# Designing a nanobody against HPr

The target is the phosphocarrier protein HPr from Planctomycetota. Its site is a largely nonpolar helical patch bordered by a strand, loops and charged side chains.

Target sequence: MDKSATRRVVVSRPTGLHARPCVAVATMARRFRSKIKVRCHRQTVDASDVLQLLTLGAGQGTELVLLADGPDAEEALDALEQLFANDFVLPETFGKSAGGE

Starting nanobody: QVQLVESGGGSVQAGGSLRLSCAASGNTSSLNRMGWFRQGPGKEREGVASIKIGDGSTYYTDSVKGRFTISQDNAKNTIYLQMNSLKPEDTAMYFCAGTVLYPGGRYGPVPILYWGRGTQVTVSS

Computed backbone of the complex, before any changes:
């Protein structure tokens, strides 16, 4: 029932993990029942917490480890991996002009 | 909508202390996190400390652990940053930040991020 999953992702934005990406990550993470964390070097933060994500200060090229624990862990990390790959555009906005930083 | 107003900035000698305040007003009932960020001259904005409103759990960046303490006053929708043993590298504009969960989205509550205007802290050697 409870599952554990990990996934490696890279911050590809030139401006790094700024406010808009952090809001998108937190929004996506809150859609799942699993507890999701993000590790950057020695720091591990709650993926549903915009302020903690911002505190990582992850710049372009930074590798992050996504950790999920719960019944939908793999699905959660699949969604988050796609979010990192798609410039932090949430799926419900797909097909619209992607904007902002 | 939420407004965040910082106060308590100023100039101090290295080794000194300052206490910042950030008062939240407006539609604060779903305000769930608040925190402090700073931006030094020629640098990018970096996180300093944050607190979960209600249960009071805290998070600190390594460079301020043991020197800075974030706290909340539940009755006043206000957080504080007690800054001790200040160093010249702590010189920055300090911004209050907060998140509100807006209900009613198809997929549940959506976090919205608010920023204050900032308060300047200057630490001279």
């Amino acid at each position: 029932m409870d599952k554990s999953a990990t996934r490696r992702v890279v911050v590809s934005r030139p401006t790094g993990l700024h406010a808009r990406p952090c809001v998108a990550v937190a929004t996506m993470a809150r859609r799942f029942r699993s507890k999701i964390k993000v590790r950057c070097h020695r720091q591990t933060v709650d993926a549903s917490d915009v302020l903690q994500l911002l505190t990582l200060g992850a710049g372009q090229g930074t590798e992050l480890v996504l950790l999920a624990d719960g019944p939908d862990a793999e699905e959660a990390l699949d969604a988050l991996e796609q979010l990192f790959a798609n410039d932090f555009v949430l799926p419900e906005t797909f097909g619209k002009s992607a904007g902002g930083e | 909508q939420v407004q965040l107003v910082e106060s308590g900035g100023g100039s101090v000698q290295a080794g000194g202390s300052l206490r910042l305040s950030c008062a939240a007003s407006g539609n604060t009932s779903s305000l769930n996190r608040m925190g402090w960020f700073r931006q030094g001259p020629g640098k990018e904005r970096e996180g300093v400390a944050s607190i979960k409103i209600g249960d009071g759990s805290t998070y600190y960046t390594d460079s301020v652990k043991g020197r800075f303490t974030i706290s909340q006053d539940n009755a006043k929708n206000t957080i504080y940053l007690q800054m001790n043993s200040l160093k010249p590298e702590d010189t920055a504009m300090y911004f209050c930040a907060g998140t509100v969960l807006y209900p009613g989205g198809r997929y549940g509550p959506v976090p919205i991020l608010y920023w204050g205007r900032g308060t300047q802290v200057t630490v001279s050697s």

Numbering runs sequentially along each chain, not by an antibody scheme. All structures and binding effects here are computed, not measured.

Initially, the binder's framework residues Phe37 and Trp115 rest on the target's Leu54, while its three CDR loops spread across the site. Each variant adds swaps to the incumbent, the best design so far.

## Variant 1

If we introduce p.Asn32Gln, p.Tyr59Thr and p.Val110Ser, does predicted binding go down?

Result: Yes, it drops. In CDR2, Tyr59 hydrogen-bonds to the target's Gln43 and covers Val45, Gln52 and Thr55, whereas threonine only grazes Gln52. The other swapped positions have little contact to lose, making the missing ring the likeliest cause.

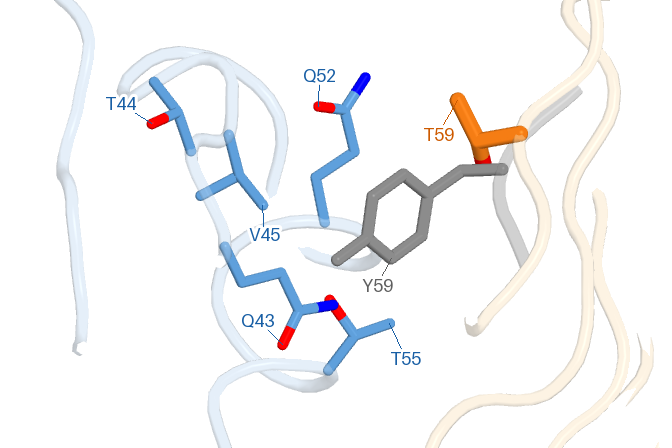
The p.Tyr59Thr swap near target Gln43, Val45, Gln52 and Thr55, with the old side chain gray, the new one orange and target residues blue. These views use one predicted model apiece and draw its polar contacts as dashes; the text follows the consensus of the predictions, so the two can differ.

## Variant 2

Are p.Tyr59Pro and p.Leu113Tyr tolerated without loss of predicted affinity?

Result: No, much is lost, and no reliable pose emerges. Proline removes the aromatic ring and constrains the backbone. Tyrosine may be too bulky where CDR3's Leu113 meets the target's Ala19.

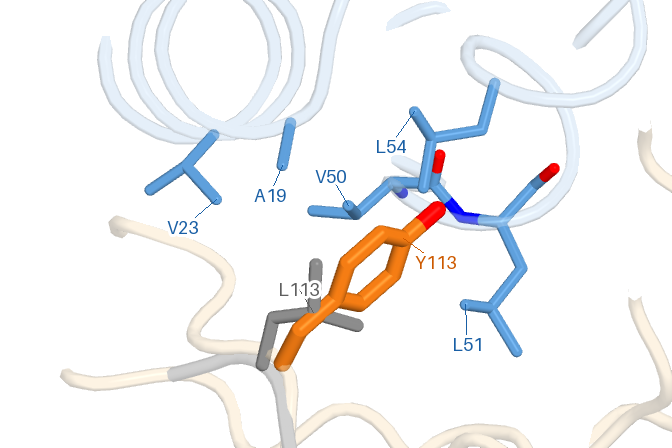
The p.Leu113Tyr swap, laid onto the earlier pose, near target Ala19, Val23 and Val50.

## Variant 3

How is the variant with p.Gly54Arg and p.Leu113Ile predicted to bind compared with the incumbent?

Result: It binds more tightly and becomes the incumbent. Position 113 shifts its contact from target Ala19 to Val50, and the binder's Pro111 gains target Val23. Branched isoleucine may fit this nonpolar patch better. Position 54 makes no lasting contact either way, though an indirect contribution remains possible.

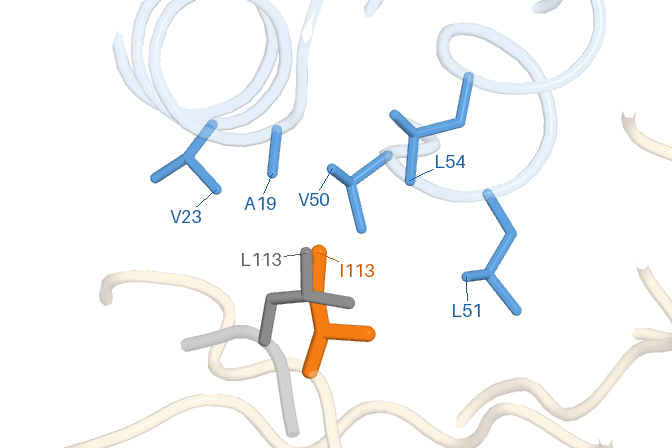
The p.Leu113Ile swap near target Ala19, Val23 and Val50.

## Variant 4

In the model, do p.Ser50Phe, p.Lys52Tyr and p.Pro109Tyr tighten or loosen the complex?

Result: They loosen it, and the binder docks differently. CDR2 loses Ser50's contact with target Leu51 and Lys52's salt bridge to target Asp46. Phe50 instead meets the target's Phe94 and Gly95, while neither tyrosine finds a stable partner. The original fit may lack room for these rings.

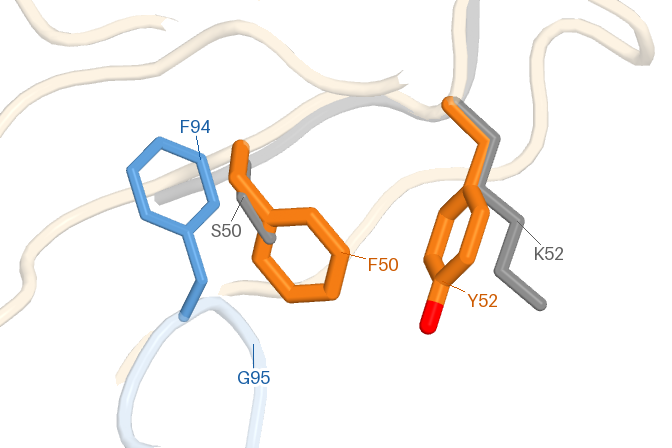
The p.Ser50Phe and p.Lys52Tyr swaps, with the old binder laid onto the new pose, and target Phe94 and Gly95.

## Variant 5

With p.Ser50Gly and p.Tyr107Asp, does predicted binding go down?

Result: Yes, it falls. CDR3's Tyr107 lies against the target's Arg31, Leu90 and Pro91, with hydrogen bonds to Arg31 and Pro91. Aspartate offers only a salt bridge to Arg31, and Gly50 loses target Leu51. The charge pair apparently cannot repay these losses.

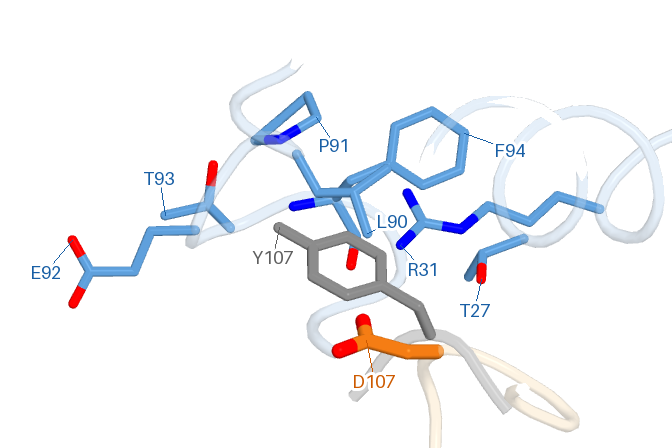
The p.Tyr107Asp swap near target Arg31, Leu90 and Pro91.

## Variant 6

Can the binder take p.Thr99Glu and p.Pro109Ser without losing predicted affinity?

Result: No, it loses a great deal. CDR3's Thr99 touches target Val50 and Leu51, but glutamate keeps only Val50. Position 109 stays peripheral. Elsewhere, the binder's Lys52 loses its bridge to target Asp46, and Tyr107 trades packing on target Arg31 for Phe94. Glutamate's length or the loss of proline's rigidity may unsettle the loop.

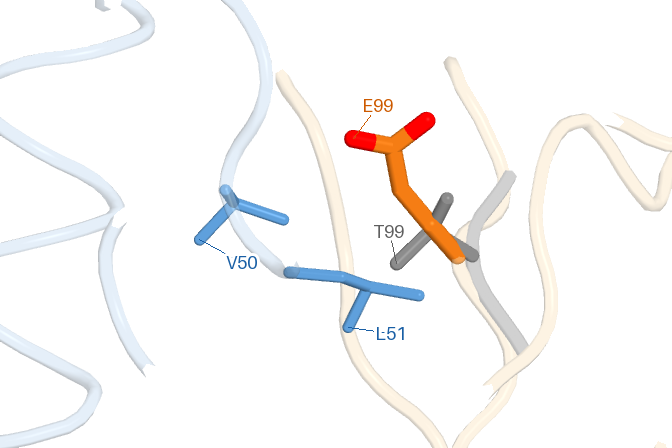
The p.Thr99Glu swap beside target Val50 and Leu51.

## Variant 7

How does modelled binding with p.Arg33Phe and p.Tyr59Asn compare with the incumbent's?

Result: It is far weaker, in a different pose. CDR1's Arg33 gives up target Leu51 and a salt bridge to Asp49, and its replacement lands on target Phe94. Asn59 merely brushes target Gly95, leaving the tyrosine's former patch. Either swap could drive the move.

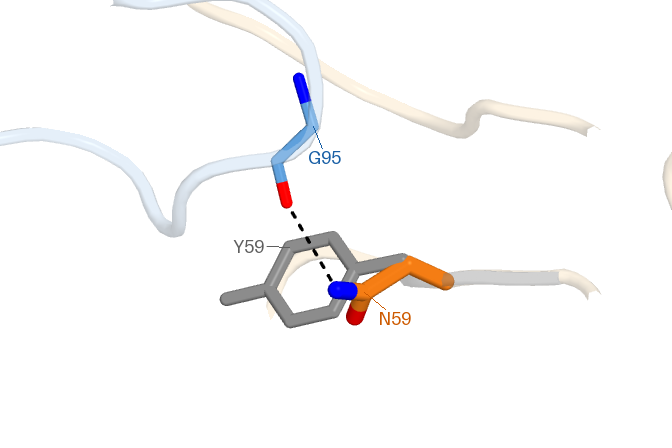
The p.Tyr59Asn swap near target Gly95, with the old binder laid onto the new pose.

## Variant 8

Do p.Arg106Glu and p.Tyr107Phe tighten or loosen the computed complex?

Result: Neither appreciably, so the incumbent stays. Both CDR3 positions lose their hydrogen bonds, and Glu106 sits near the target's like-charged Glu92 and Glu101. Phe107 still lies on target Leu90 and Pro91 and adds Glu92. Those bonds seem dispensable, at least with this packing retained.

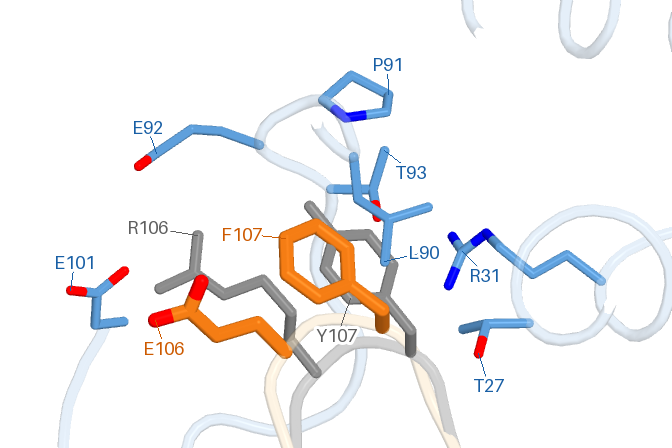
The p.Arg106Glu and p.Tyr107Phe swaps near target Arg31, Leu90, Pro91, Glu92 and Glu101.

## Variant 9

If we make p.Arg33Ala and p.Thr99Asp, does predicted binding go down?

Result: No, it goes up, and both swaps carry forward. The local contacts do not explain why. Ala33 forfeits the salt bridge to target Asp49, while Asp99 keeps target Val50, loses Leu51 and sits near like-charged Asp49. The binder's Tyr107 does gain target Phe94. Removing Arg33 might also ease repulsion from target Arg30, its neighbor in the starting design.

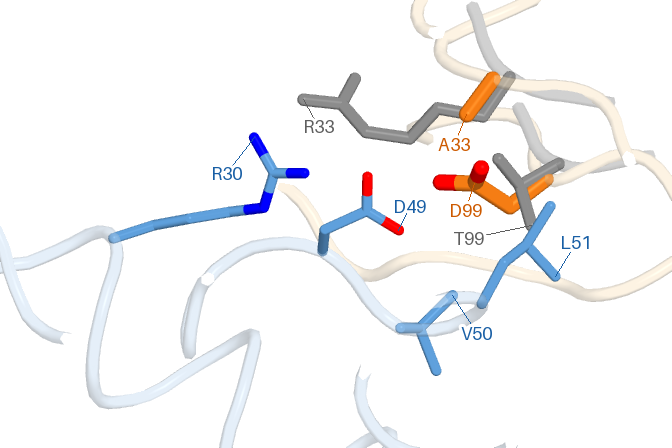
The p.Arg33Ala and p.Thr99Asp swaps near target Arg30, Asp49, Val50 and Leu51.

## Variant 10

Does predicted affinity survive p.Asn32Trp and p.Ala97Phe?

Result: No, it falls steeply, with no trustworthy pose. Asn32 only skims target Arg30, and Ala97, at the base of CDR3, skims target Leu51. Large rings here may crowd the interface or disturb the nanobody's fold.

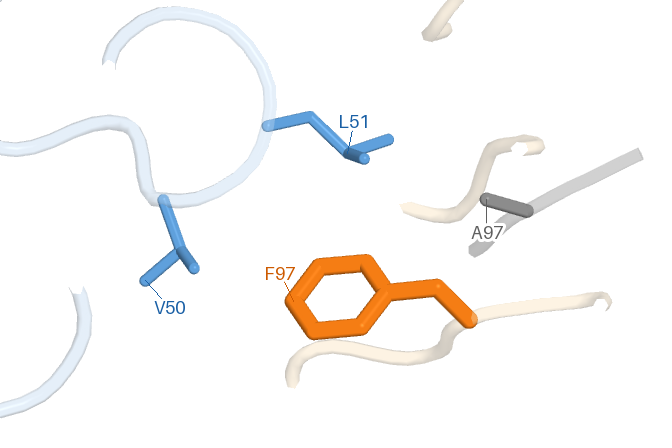
The p.Ala97Phe swap near target Val50 and Leu51.

## Variant 11

How is the variant with p.Tyr59Thr and p.Ile113Val expected to bind relative to the incumbent?

Result: It binds much more weakly. Val113 keeps target Val50, but Thr59 retains only target Gln52, losing Gln43, Val45 and Thr55. A new hydrogen bond from the binder's Tyr60 backbone to Gln43 apparently cannot replace the ring.

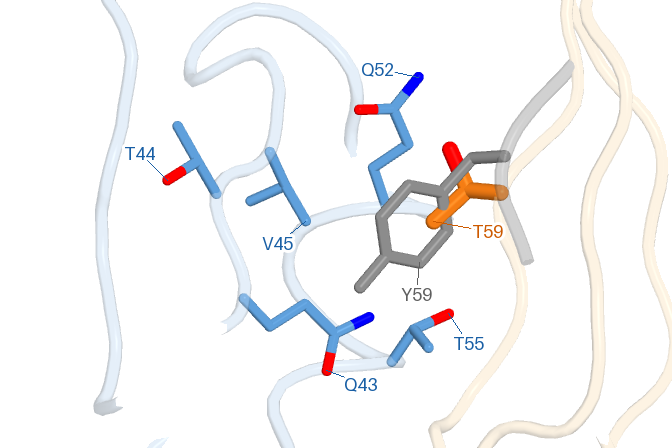
The p.Tyr59Thr swap beside target Gln43, Val45, Gln52 and Thr55.

## Variant 12

In the model, do p.Tyr59Thr and p.Gly108Asp tighten or loosen the complex?

Result: They loosen it greatly. Thr59 again holds only target Gln52. Position 108 loses its faint contact with target Arg31, and the binder's Tyr107 leaves target Pro91. Threonine's recurring setbacks alongside different swaps suggest it is too small for this patch.

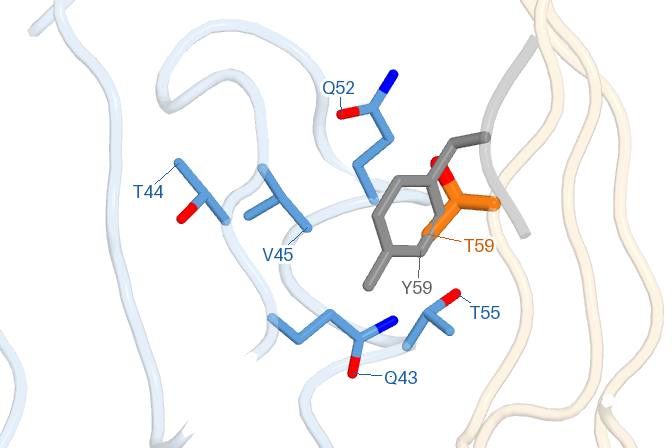
The p.Tyr59Thr swap facing target Gln43, Val45, Gln52 and Thr55.

## Variant 13

With p.Tyr59His, p.Tyr102Ala and p.Pro109Glu, does predicted binding go down?

Result: No, it rises, giving a new incumbent. Histidine's ring still covers target Val45, Gln52 and Thr55, though the hydrogen bond to Gln43 goes. Glu109 turns a glancing contact into a salt bridge with target Arg30, and the binder's Asp99 gains target Leu51. Position 102 has no stable contact before or after. The bridge plausibly helps, but its effect is not isolated.

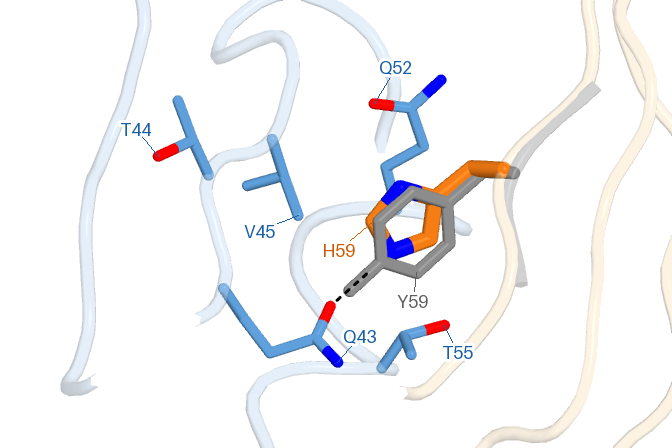
The p.Tyr59His swap near target Gln43, Val45, Gln52 and Thr55.

## Variant 14

Are p.Met34Tyr and p.Pro111Leu accepted at no cost in predicted affinity?

Result: No, affinity is lost. Pro111 nestles against target Val23 and Val50, whereas leucine reaches Ala26 instead. Position 34 still only grazes target Leu51. The binder's Lys52 also loses a salt bridge to target Asp49. Compact proline may suit the valines better while bracing CDR3.

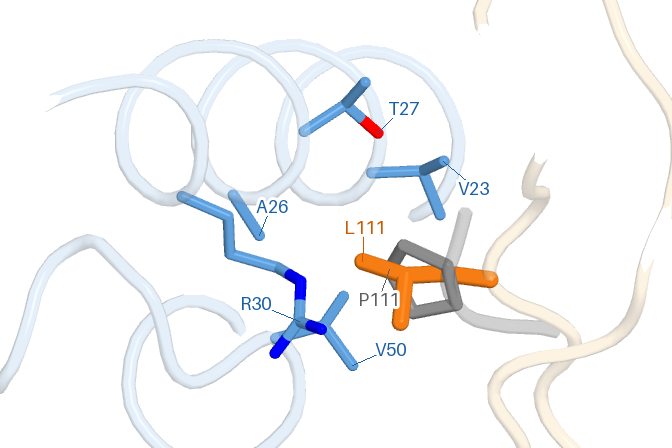
The p.Pro111Leu swap near target Val23, Ala26 and Val50.

## Variant 15

How does computed binding with p.Gly98Trp, p.Leu101Gln and p.Pro111Leu compare with the incumbent's?

Result: It is far weaker. Leu111 again leaves the target's valines, now for Ala26 and Arg30. Gln101 replaces packing on target Arg30 with a hydrogen bond, and the binder's Glu109 loses its bridge to that arginine. Trp98 finds no partner and may distort CDR3.

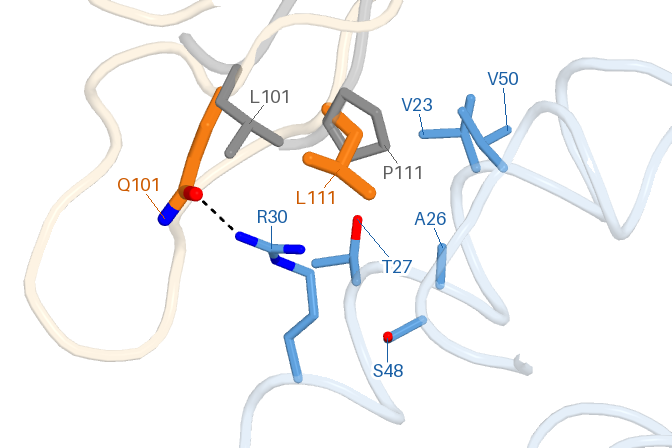
The p.Leu101Gln and p.Pro111Leu swaps near target Val23, Ala26, Arg30 and Val50.

## Variant 16

Do p.Glu109Gly and p.Ile113Gly tighten or loosen the modelled complex?

Result: They loosen it sharply, and the pose shifts. The glycines remove the salt bridge to target Arg30 and the packing on target Ala19, Val23 and Val50. Even the binder's His59 slips off target Val45 and Thr55, suggesting that one or both side chains help seat the whole nanobody.

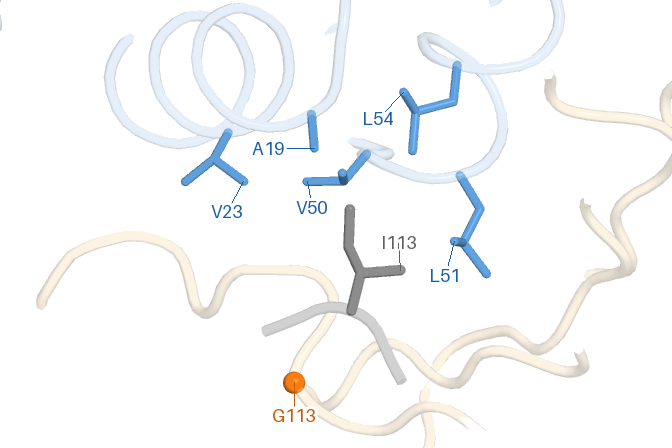
The p.Ile113Gly swap near target Ala19, Val23 and Val50.

## Variant 17

If we introduce p.His59Gln and p.Asp99Lys, does predicted binding go down?

Result: Yes, drastically, leaving no dependable pose. Glutamine removes the ring covering target Val45, Gln52 and Thr55. Lysine might seem a better neighbor for target Asp49, but may be too long beside Val50 and Leu51.

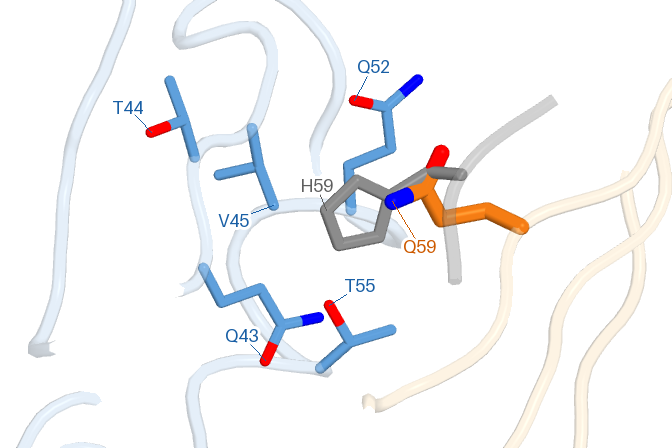
The p.His59Gln swap near target Val45, Gln52 and Thr55.

## Variant 18

Are p.Asn32Tyr and p.Gly108Leu tolerated without loss of predicted affinity?

Result: Yes, it is about unchanged, and the incumbent stays. Both positions go from faint contact to real packing, Tyr32 on target Arg30 and Asp49, Leu108 on target Arg31. However, the binder's Lys52 loses its bridge to Asp49, and Pro111 leaves target Val23. Gains and losses may cancel.

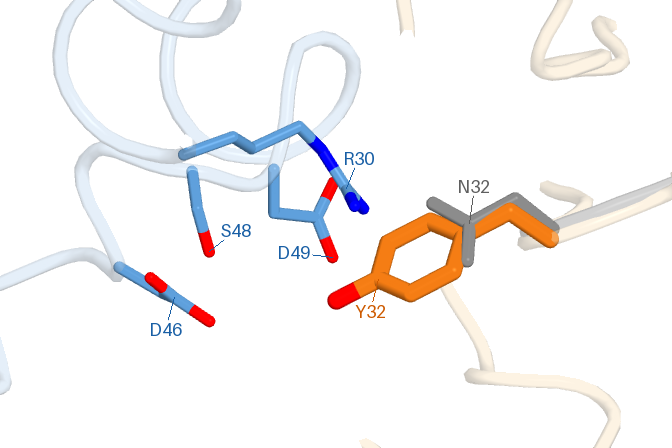
The p.Asn32Tyr swap near target Arg30 and Asp49.

## Variant 19

How is the variant with p.His59Tyr, p.Arg106Lys and p.Tyr107Asn predicted to bind compared with the incumbent?

Result: It binds about as well and is not kept. Tyr59 preserves the packing and restores the hydrogen bond to target Gln43. Lys106 loses arginine's bonds to target Glu92, while Asn107 keeps target Phe94 but drops Leu90. Either these losses matter little or Tyr59 offsets them.

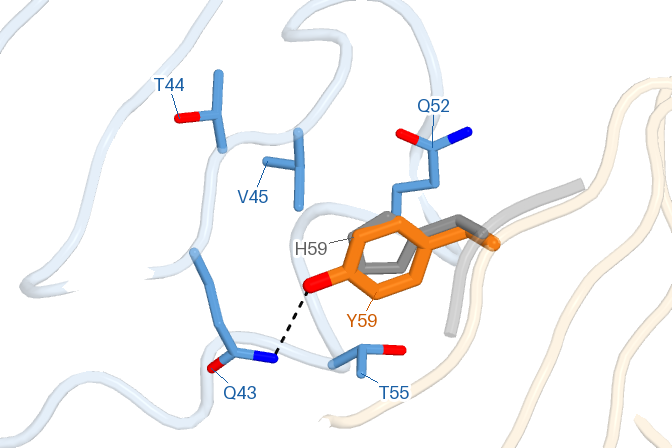
The p.His59Tyr swap near target Gln43, Val45, Gln52 and Thr55.

## What this target wants

Variant 13 is the best overall, with a confidently modelled interface and far stronger predicted binding than the start. It carries p.Arg33Ala, p.Gly54Arg, p.Tyr59His, p.Thr99Asp, p.Tyr102Ala, p.Pro109Glu and p.Leu113Ile.

Final sequence: QVQLVESGGGSVQAGGSLRLSCAASGNTSSLNAMGWFRQGPGKEREGVASIKIRDGSTHYTDSVKGRFTISQDNAKNTIYLQMNSLKPEDTAMYFCAGDVLAPGGRYGEVPIIYWGRGTQVTVSS

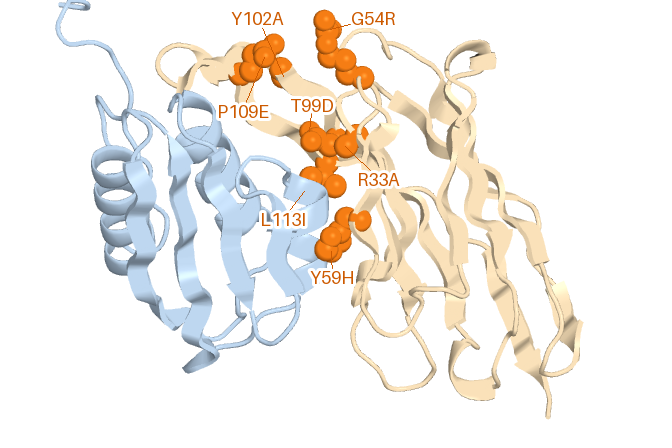
The whole final complex, with the target pale blue, the binder pale orange and side chains that differ from the start as orange spheres.

Because swaps come in groups, single-position lessons are inferences. The predictions favor a ring, histidine or tyrosine, at binder position 59 over target Val45, Gln52 and Thr55. They favor compact, nonpolar Pro111 and Ile113 against target Val23 and Val50, and a short side chain at 99, where aspartate works alongside Ala33. The binder's Phe37, never varied, covers target Leu51 and Leu54.

Around this core, the favored design pairs its Lys52 with target Asp46 and Asp49, and sets its Glu109 and Leu101 against target Arg30. Binder positions 106 and 107, along the target's C-terminal loop, are more forgiving, although the variant with Asp107 fares worse.

The predictions argue against removing the ring at 59, lengthening 99, putting leucine at 111, stripping 109 and 113 to glycine, or forcing large rings into 50, 97 and 98. They favor keeping the core seated over adding contacts at its rim.